# Molecular recognition of an RNA-binding protein by an antibody Fv

A glutamate sits in a loop just beyond a helix, offering a partner both a negative charge and hydrogen-bond acceptors. It belongs to the target, an RNA-binding protein (possibly one domain of it) from unclassified Candidatus Omnitrophota.

Target sequence: MLDGILRNLGGGKVSQAGILGAVWAKAIGEAGAKHAKPMDIREGVLIVHVDSSSWLHKLTMEKMKILAQIKNELGESQVKDIKLRIGER

Starting antibody Fv: VH: EVQLVESGAEVKKPGSSVKVSCKASGGTSNNGAISWVRQAPGQGLEWMGRIVPIVNLARYAQKFQGRVTITADESTSTAYMELSSLRSEDTAVYYCARRVITPSGTAKEYWGQGTTVTVSS VL: QSALTQPASVSGSLGQSVTISCTGTSSDVGRLEFLSWYQQHPGKAPNLMIYDTNPASGVSNRFSGSKSGNTASLTISGLQAEDEADYYCSSDNIDGVRVFGGGTKLTVL

Computed backbone of the complex, before any changes:
């Protein structure tokens, strides 16, 4: 059930992390998913941790394309923006 | 160019169910979110629900909760809407629609041509 | 009742401008987040005209939108006969549930 899943910050029981992971992997591919992980969504902003400066740069350059793909998969009202940060997965 | 092709018109009796299909083709990706919208004769647009095919999860307008089931088959790029316990007021044209957000942030929206469902004795 | 209120009809003369309003309540959907405007000719599917406040892809910039508070407006300039149609606003709430306004019939005089 999708109601509340994406809005349950860190508390989604079954599929929030699974939903975000699946959509993210589809948007950036398996290779990219090894280097960048969706951590949370807060007030429509998807927080992503990236493991290197090289991948941060690459994903930053493609951010609008990635955001469009995620909006198209989930519906645009579920994600407004992506914030990319260097961080542990 | 995305095309959405719906199944043909249906005539149904009260109390029965109808299942309308919506096949996407012609795009670089045919497996994005699909909404279902209906319009009774002479009336406005009414959103019924949306399916997110990658996780096969649907969200419904409260009015239809319990009577509508929306599903998707990614392998065929086809979404389905099934409405049960039909009544005469369910007589309407049923549309599927897909919005595509471009990388530049603009939008385009593709609609099926509509499926007429008539509920009569 | 719809959380989005539109006038039932508006009219305008060829070559002039017309504005169609859409007023939300103070509810979640009435904040007009994820606003859209649709045009529908008789017997046809709706067509997305405005995404938020800008013309959708391929739509003439004779069509423009604005929003302030819980009120949105669709403005059509340089009215043409083919602009005669029904117009709907829509908005999604934070849960992704979409609501349409009741629709406005535009008559071109």
């Amino acid at each position: 059930m999708l109601d509340g899943i994406l809005r349950n910050l860190g508390g989604g029981k079954v599929s929030q992390a699974g939903i975000l992971g699946a959509v993210w992997a589809k948007a950036i591919g398996e290779a990219g998913a090894k280097h960048a992980k969706p951590m949370d969504i807060r007030e429509g902003v998807l927080i992503v941790h990236v493991d290197s400066s090289s991948w941060l740069h690459k994903l930053t350059m493609e951010k609008m394309k990635i955001l469009a793909q995620i909006k198209n998969e989930l519906g645009e009202s579920q994600v407004k923006d992506i914030k990319l940060r260097i961080g542990e997965r | 160019e995305v095309q959405l092709v719906e199944s043909g018109a249906e005539v149904k009796k009260p109390g029965s169910s109808v299942k309308v299909s919506c096949k996407a083709s012609g795009g670089t990706s045919n497996n994005g979110a699909i909404s279902w919208v209906r319009q009774a004769p002479g009336q406005g647009l009414e959103w019924m629900g949306r399916i997110v095919p990658i996780v096969n999860l649907a969200r419904y307008a409260q009015k239809f909760q319990g009577r509508v089931t929306i599903t998707a088959d990614e392998s065929t790029s086809t979404a389905y809407m099934e409405l049960s316990s039909l009544r005469s007021e369910d007589t309407a044209v049923y549309y599927c629609a897909r919005r595509v957000i471009t990388p530049s942030g603009t939008a385009k929206e593709y609609w099926g041509q509509g499926t007429t469902v008539t509920v009569s004795s | 009742q719809s959380a989005l209120t539109q006038p039932a009809s508006v009219s305008g003369s060829l070559g002039q401008s017309v504005t169609i309003s859409c007023t939300g309540t103070s509810s979640d959907v009435g904040r007009l987040e994820f606003l859209s405007w649709y045009q529908q000719h008789p017997g046809k599917a709706p067509n997305l005209m405005i995404y938020d406040t800008n013309p959708a892809s391929g739509v003439s910039n004779r069509f423009s939108g604005s929003k302030s508070g819980n009120t949105a407006s669709l403005t059509i300039s340089g009215l043409q006969a083919e602009d005669e149609a029904d117009y709907y606003c829509s908005s999604d709430n934070i849960d992704g549930v979409r609501v349409f306004g009741g629709g406005t019939k535009l008559t071109v005089l």

Numbering is sequential along each chain; binder residues are marked heavy or light. Initially, that glutamate, target Glu76, forms a salt bridge with heavy Arg99 and lies against light Phe34 and Tyr51. Heavy CDR-H3 meets the helix bearing target Ala68 and Asn72, while CDR-H2 covers a hydrophobic patch around target Ile19 and Leu74. All structures and outcomes here come from computation, with no affinity measured.

## 1. Heavy p.Leu57Ile

Heavy Leu57, in CDR-H2, rests against target Ile19. Changing it to isoleucine is predicted to be neutral, so the starting design remains the current lead. The isomer meets target Leu9 instead, apparently trading one hydrophobic contact for an equivalent one.

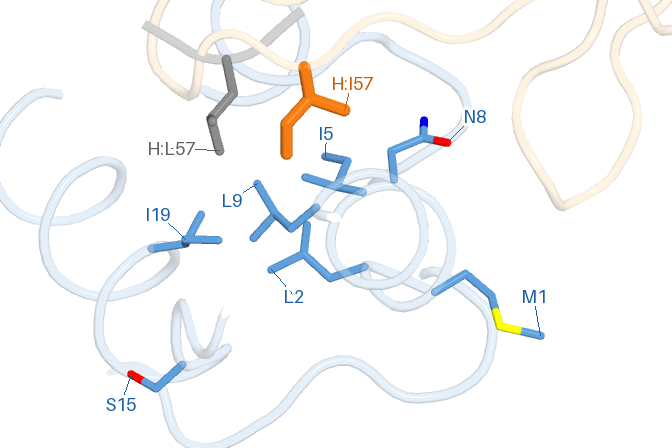
Heavy p.Leu57Ile, with the old side chain gray, the new one orange, and target residues including Leu9 and Ile19 blue. Each close-up shows one of several predicted models, with close polar atoms joined by dashes; the description keeps to bonds found in a majority of the models.

## 2. Light p.Phe34Tyr

This change adds a hydroxyl to a CDR-L1 ring that contacts target Glu76, Ser77 and Lys80. Predicted binding is improved, and the mutant becomes the current lead.

Light Tyr34 stays against Glu76 and Ser77, while light Tyr51 gains a hydrogen bond to Glu76. Target Lys80 loses both the ring and its salt bridge with light Glu33. Better polar pairing around the glutamate may outweigh those losses.

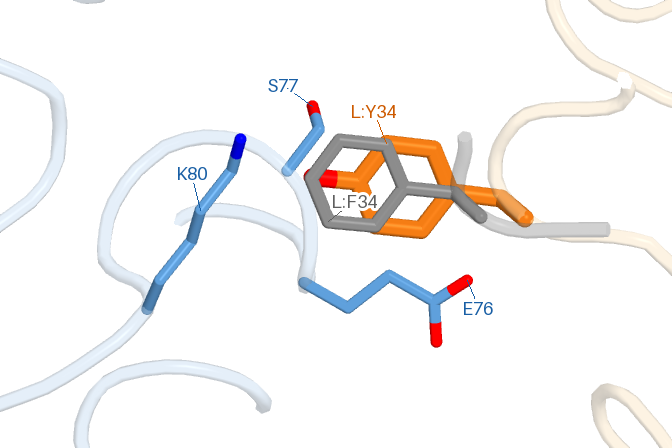
Light p.Phe34Tyr beside target Glu76, Ser77 and Lys80.

## 3. Heavy p.Leu57Met and light p.Gly96Asp

In the current lead, neither heavy Leu57 nor light Gly96, in CDR-L3, touches the target consistently. The pair is predicted to be beneficial, and both changes are carried forward.

Heavy Met57 reaches target Ile5 and Asn8, and light Asp96 grazes target Met1, Ser77 and Gln78. Methionine's flexible reach may help, but the contributions cannot be separated.

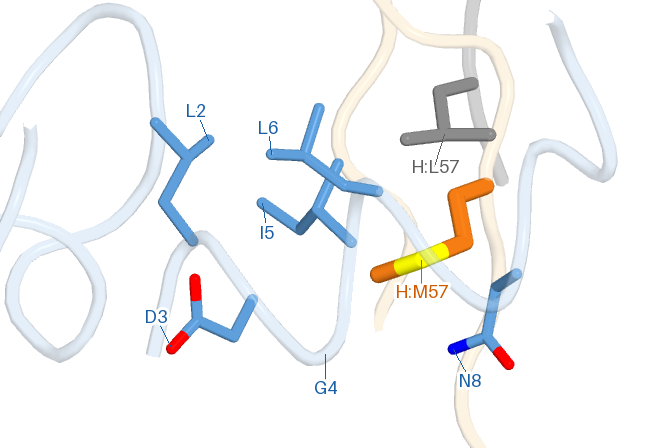
Heavy p.Leu57Met with the target's N-terminal segment, including Ile5 and Asn8.

## 4. Heavy p.Thr102Leu and light p.Asp95Asn

Heavy Thr102, in CDR-H3, skims target Ala68; light Asp95, in CDR-L3, has no lasting contact. The changes are predicted to be harmless but are not adopted. Contacts stay the same, suggesting that the leucine finds little extra surface to bury.

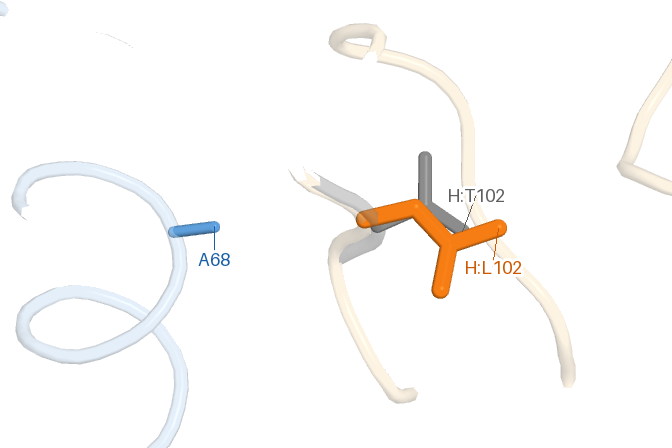
Heavy p.Thr102Leu near target Ala68.

## 5. Heavy p.Val52Arg

Heavy Val52, in CDR-H2, leans on target Leu74. With arginine here, predicted binding is essentially unchanged, and the current lead stands.

Arginine keeps that contact and adds target Ile5, plausibly through its aliphatic stem. Light Ile94 gains a backbone hydrogen bond to target Gln78, but light Asp92 approaches the like-charged target Glu76. These effects may cancel.

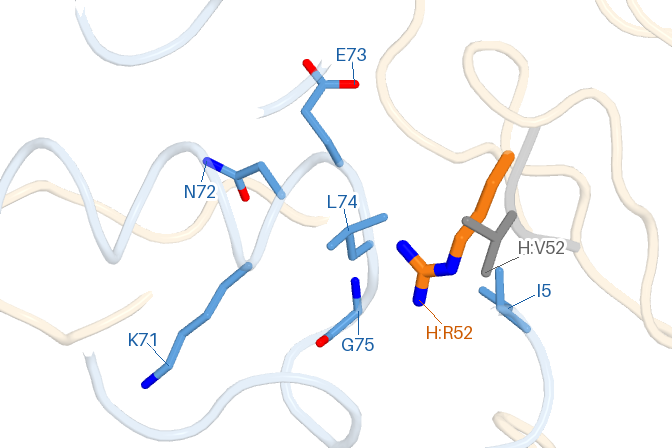
Heavy p.Val52Arg with target Ile5 and Lys71 through Gly75.

## 6. Heavy p.Val52Arg and light p.Asp92Glu

The valine on target Leu74 is replaced again, now alongside light Asp92, a CDR-L3 residue without a regular target partner. The combination is predicted to be tolerated, though it is not kept. Heavy Arg52 retains Leu74, and light Glu92 hydrogen-bonds to target Ser77, a gain perhaps offset by repulsion from neighbouring Glu76.

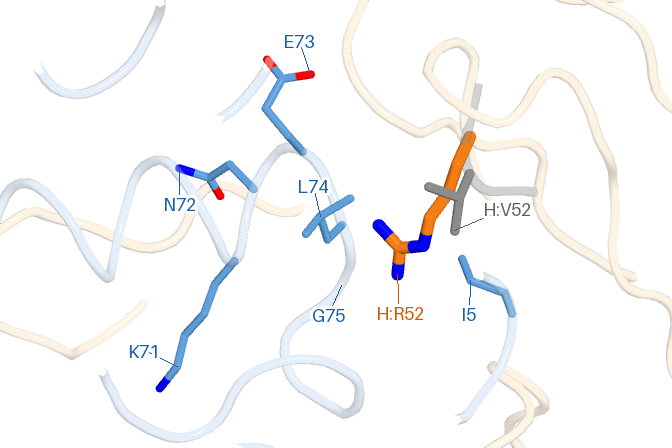
Heavy p.Val52Arg in the double mutant, with target residues including Ile5 and Leu74.

## 7. Heavy p.Ile54Ser and light p.Tyr51Arg

Heavy Ile54, in CDR-H2, brushes target Val23, Glu73 and Leu74; light Tyr51, in the framework, hydrogen-bonds to target Glu76. The mutant is a far poorer predicted binder and is discarded.

Heavy Ser54 hydrogen-bonds to Glu73, and light Arg51 forms a salt bridge with Glu76 but lies near the positive target Lys71. That repulsion, or lost hydrophobic and aromatic surface, could outweigh the new bonds.

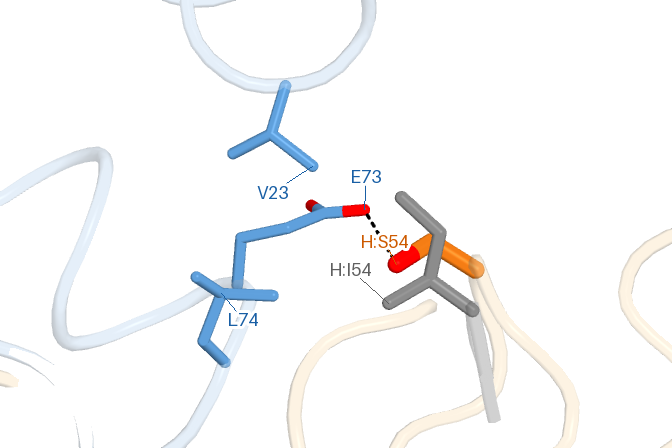
Heavy p.Ile54Ser with target Val23, Glu73 and Leu74.

## 8. Heavy p.Val100His and p.Ile101Val

In CDR-H3, heavy Val100 just reaches target Asn72. Heavy Ile101 lies across target Ala68, Lys71 and Asn72, with a backbone hydrogen bond to the last. Together the changes are predicted to be deleterious, and neither is retained.

Heavy His100 hydrogen-bonds to Asn72, while heavy Val101 keeps the backbone bond but no longer packs against that residue. The shorter side chain may fit the helix less well, or the histidine may be costly to accommodate.

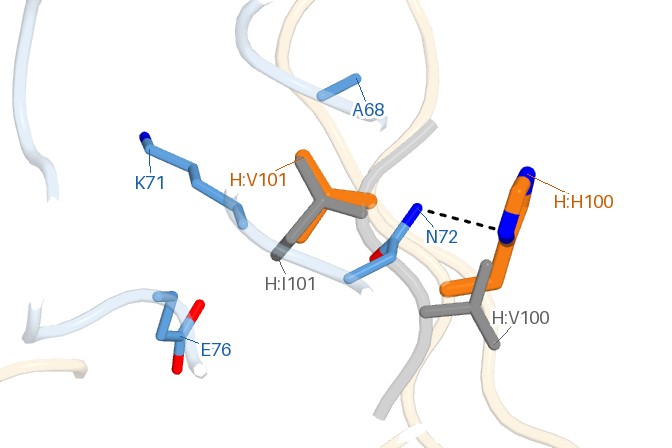
Heavy p.Val100His and p.Ile101Val with target Ala68, Lys71, Asn72 and Glu76.

## 9. Light p.Asn93Thr

Light Asn93, in CDR-L3, makes no persistent contact with the target. Its replacement is predicted to be neutral, leaving the current lead in place. Threonine is equally unengaged, which probably explains the result.

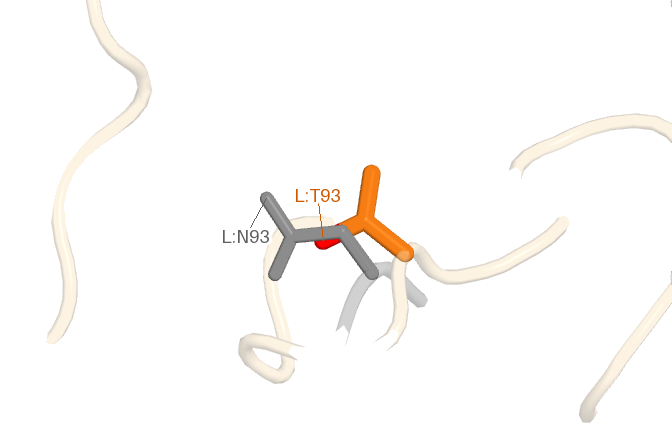
Light p.Asn93Thr, with no target residue close enough to draw.

## 10. Heavy p.Gly32Tyr and p.Val100Ser

Heavy Gly32, in CDR-H1, and heavy Val100 both touch target Asn72 only faintly. This pair is predicted to be severely damaging and is dropped.

Heavy Tyr32 presses against Asn72 and hydrogen-bonds to it, as does the backbone of heavy Ala33, while heavy Ser100 remains marginal. These contacts do not explain the loss. Possibly the loop needs glycine's conformational freedom, but that change is not tested alone.

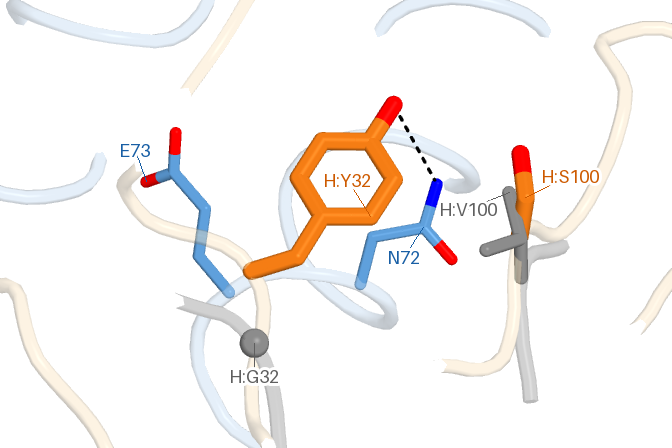
Heavy p.Gly32Tyr and p.Val100Ser near target Asn72 and Glu73.

## 11. Heavy p.Val100Phe

Here the valine at the edge of target Asn72 changes by itself. Phenylalanine is predicted to be tolerated, without displacing the current lead. Its ring makes fuller contact with Asn72, so there seems to be room, although a polar amide may offer little hydrophobic reward.

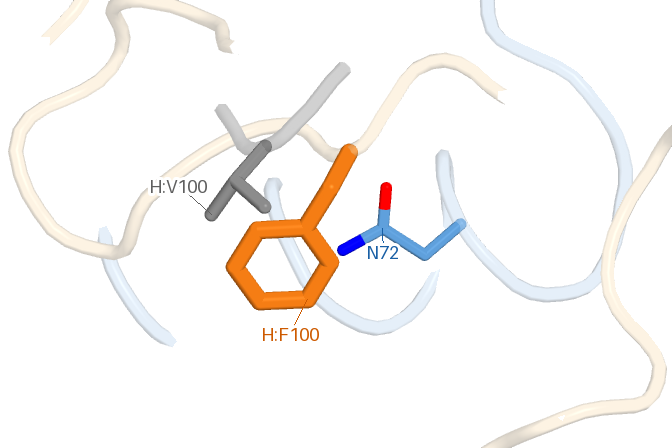
Heavy p.Val100Phe beside target Asn72.

## 12. Heavy p.Thr102Trp and p.Gly105Met

Within CDR-H3, heavy Thr102 grazes target Ala68, and heavy Gly105 grazes target Met64. Predicted binding is sharply reduced, and the mutant is set aside.

Heavy Trp102 stays peripheral, whereas heavy Met105 spreads over target Met64, Ala68 and Lys71. The Fv shifts on the target, and light Tyr51 loses its hydrogen bond to target Glu76. The added bulk seems to buy local contact at the expense of overall fit.

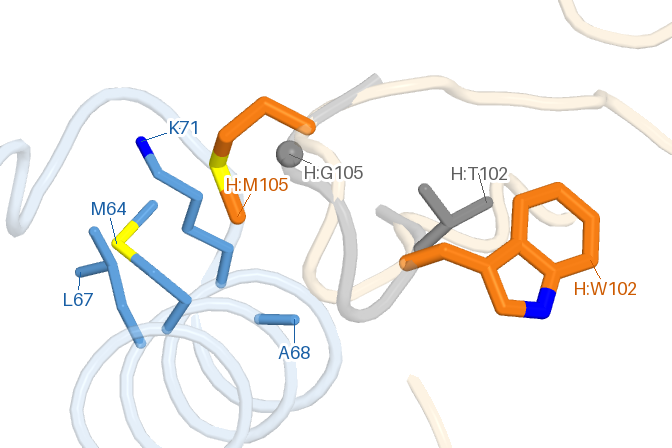
Heavy p.Thr102Trp and p.Gly105Met with target Met64, Leu67, Ala68 and Lys71.

## 13. Heavy p.Ala33Val

Heavy Ala33, in CDR-H1, has only glancing contact with target Asn72 in the current lead. Valine is predicted to be harmless and is not taken up. It brushes target Asn72 and Gly75, probably too lightly to matter.

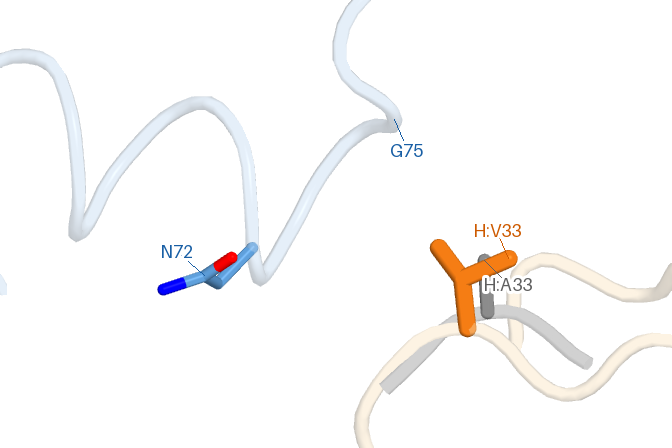
Heavy p.Ala33Val near target Asn72 and Gly75.

## 14. Heavy p.Pro53Leu and light p.Asp92Glu

Neither heavy Pro53, in CDR-H2, nor light Asp92 engages the target steadily. Changing both leaves predicted binding about the same, and the current lead holds.

Heavy Leu53 finds no partner, and light Glu92 again bonds to target Ser77 close to Glu76. Heavy Asn31 and Gly32 gain hydrogen bonds to target Glu73 and Asn72, respectively, but heavy Val52 leaves target Leu74. Gains and losses appear to balance.

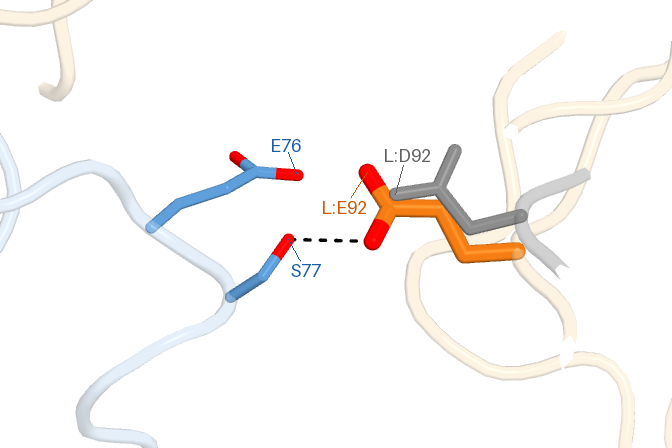
Light p.Asp92Glu with target Glu76 and Ser77.

## 15. Heavy p.Val55Leu and light p.Asp95Asn

Heavy Val55, in CDR-H2, sits on target Ile19, while light Asp95 lacks a stable contact. The combination is predicted to be advantageous and becomes the current lead.

Heavy Leu55 spans target Ile19 and Leu74, although heavy Ile101 loses its packing against target Asn72. Light Asn95 remains unengaged. Fuller coverage of the hydrophobic patch is a plausible reason, but neither change is tested alone.

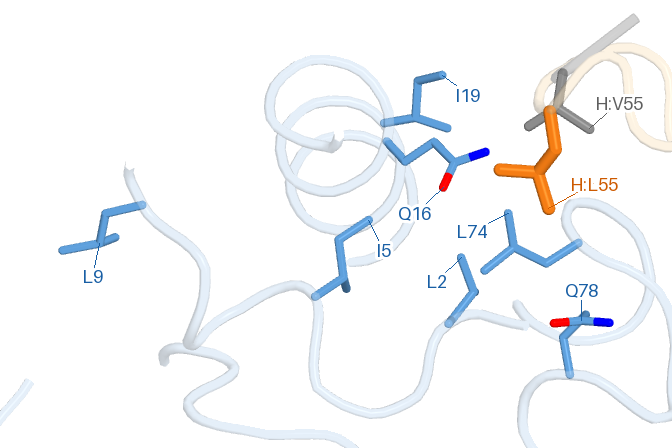
Heavy p.Val55Leu among target residues including Ile19 and Leu74.

## 16. Heavy p.Ile101Asp and light p.Tyr34Arg

Heavy Ile101 covers target Ala68 and Lys71 and bonds through its backbone to Asn72. Light Tyr34 lies against target Glu76 and Ser77, hydrogen-bonding to the Glu76 backbone. Introducing these charges is predicted to be very harmful, and neither is kept.

Both new residues keep their neighbours, but the bond to the Glu76 backbone disappears, as does a salt bridge from light Arg98 to Glu76. New bonds to target Lys80 and Gln78 do not compensate. Partly burying an aspartate, or crowding arginines around one glutamate, may be responsible.

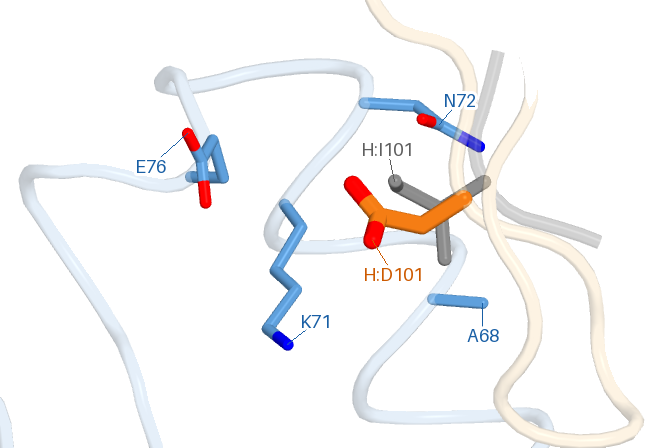
Heavy p.Ile101Asp with target Ala68, Lys71, Asn72 and Glu76.

## What the target wants from a binder

The best design is mutant 15, which combines heavy p.Val55Leu and p.Leu57Met with light p.Phe34Tyr, p.Asp95Asn and p.Gly96Asp. It is a far better predicted binder than the starting Fv, and its interface is modelled with confidence.

Final sequence: VH: EVQLVESGAEVKKPGSSVKVSCKASGGTSNNGAISWVRQAPGQGLEWMGRIVPILNMARYAQKFQGRVTITADESTSTAYMELSSLRSEDTAVYYCARRVITPSGTAKEYWGQGTTVTVSS VL: QSALTQPASVSGSLGQSVTISCTGTSSDVGRLEYLSWYQQHPGKAPNLMIYDTNPASGVSNRFSGSKSGNTASLTISGLQAEDEADYYCSSDNINDVRVFGGGTKLTVL

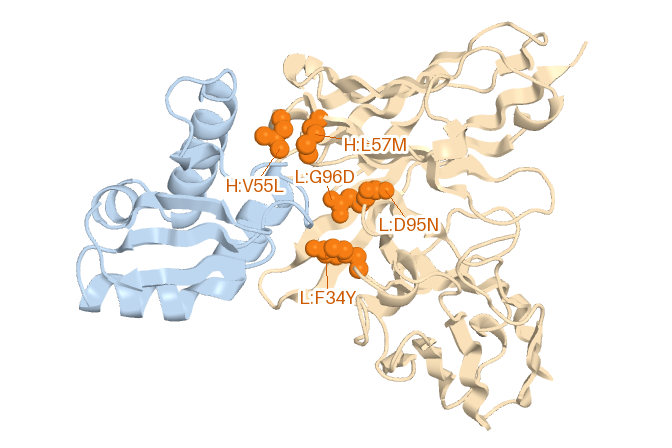
The whole final complex, with the target pale blue, the binder pale orange, and side chains that differ from the start as orange spheres.

Around target Glu76, the predictions favor a mix of charges and hydroxyl-bearing rings: salt bridges from heavy Arg99 and light Arg98, and hydrogen bonds from light Tyr34 and Tyr51. Over target Ile19 and Leu74, they favor the aliphatic heavy Val52, Ile54 and Leu55, with flexible heavy Met57 alongside, finally resting on target Gln78. Along the target helix from Lys65 to Asn72, they favor the nonpolar heavy Ile101 and Pro103.

They disfavor mutants with arginine replacing either light-chain tyrosine, smaller or polar residues at heavy 54 and 101, or bulk replacing heavy Gly32 and Gly105, though each of these warnings rests on paired changes. An added hydrogen bond or salt bridge does not by itself ensure better predicted binding.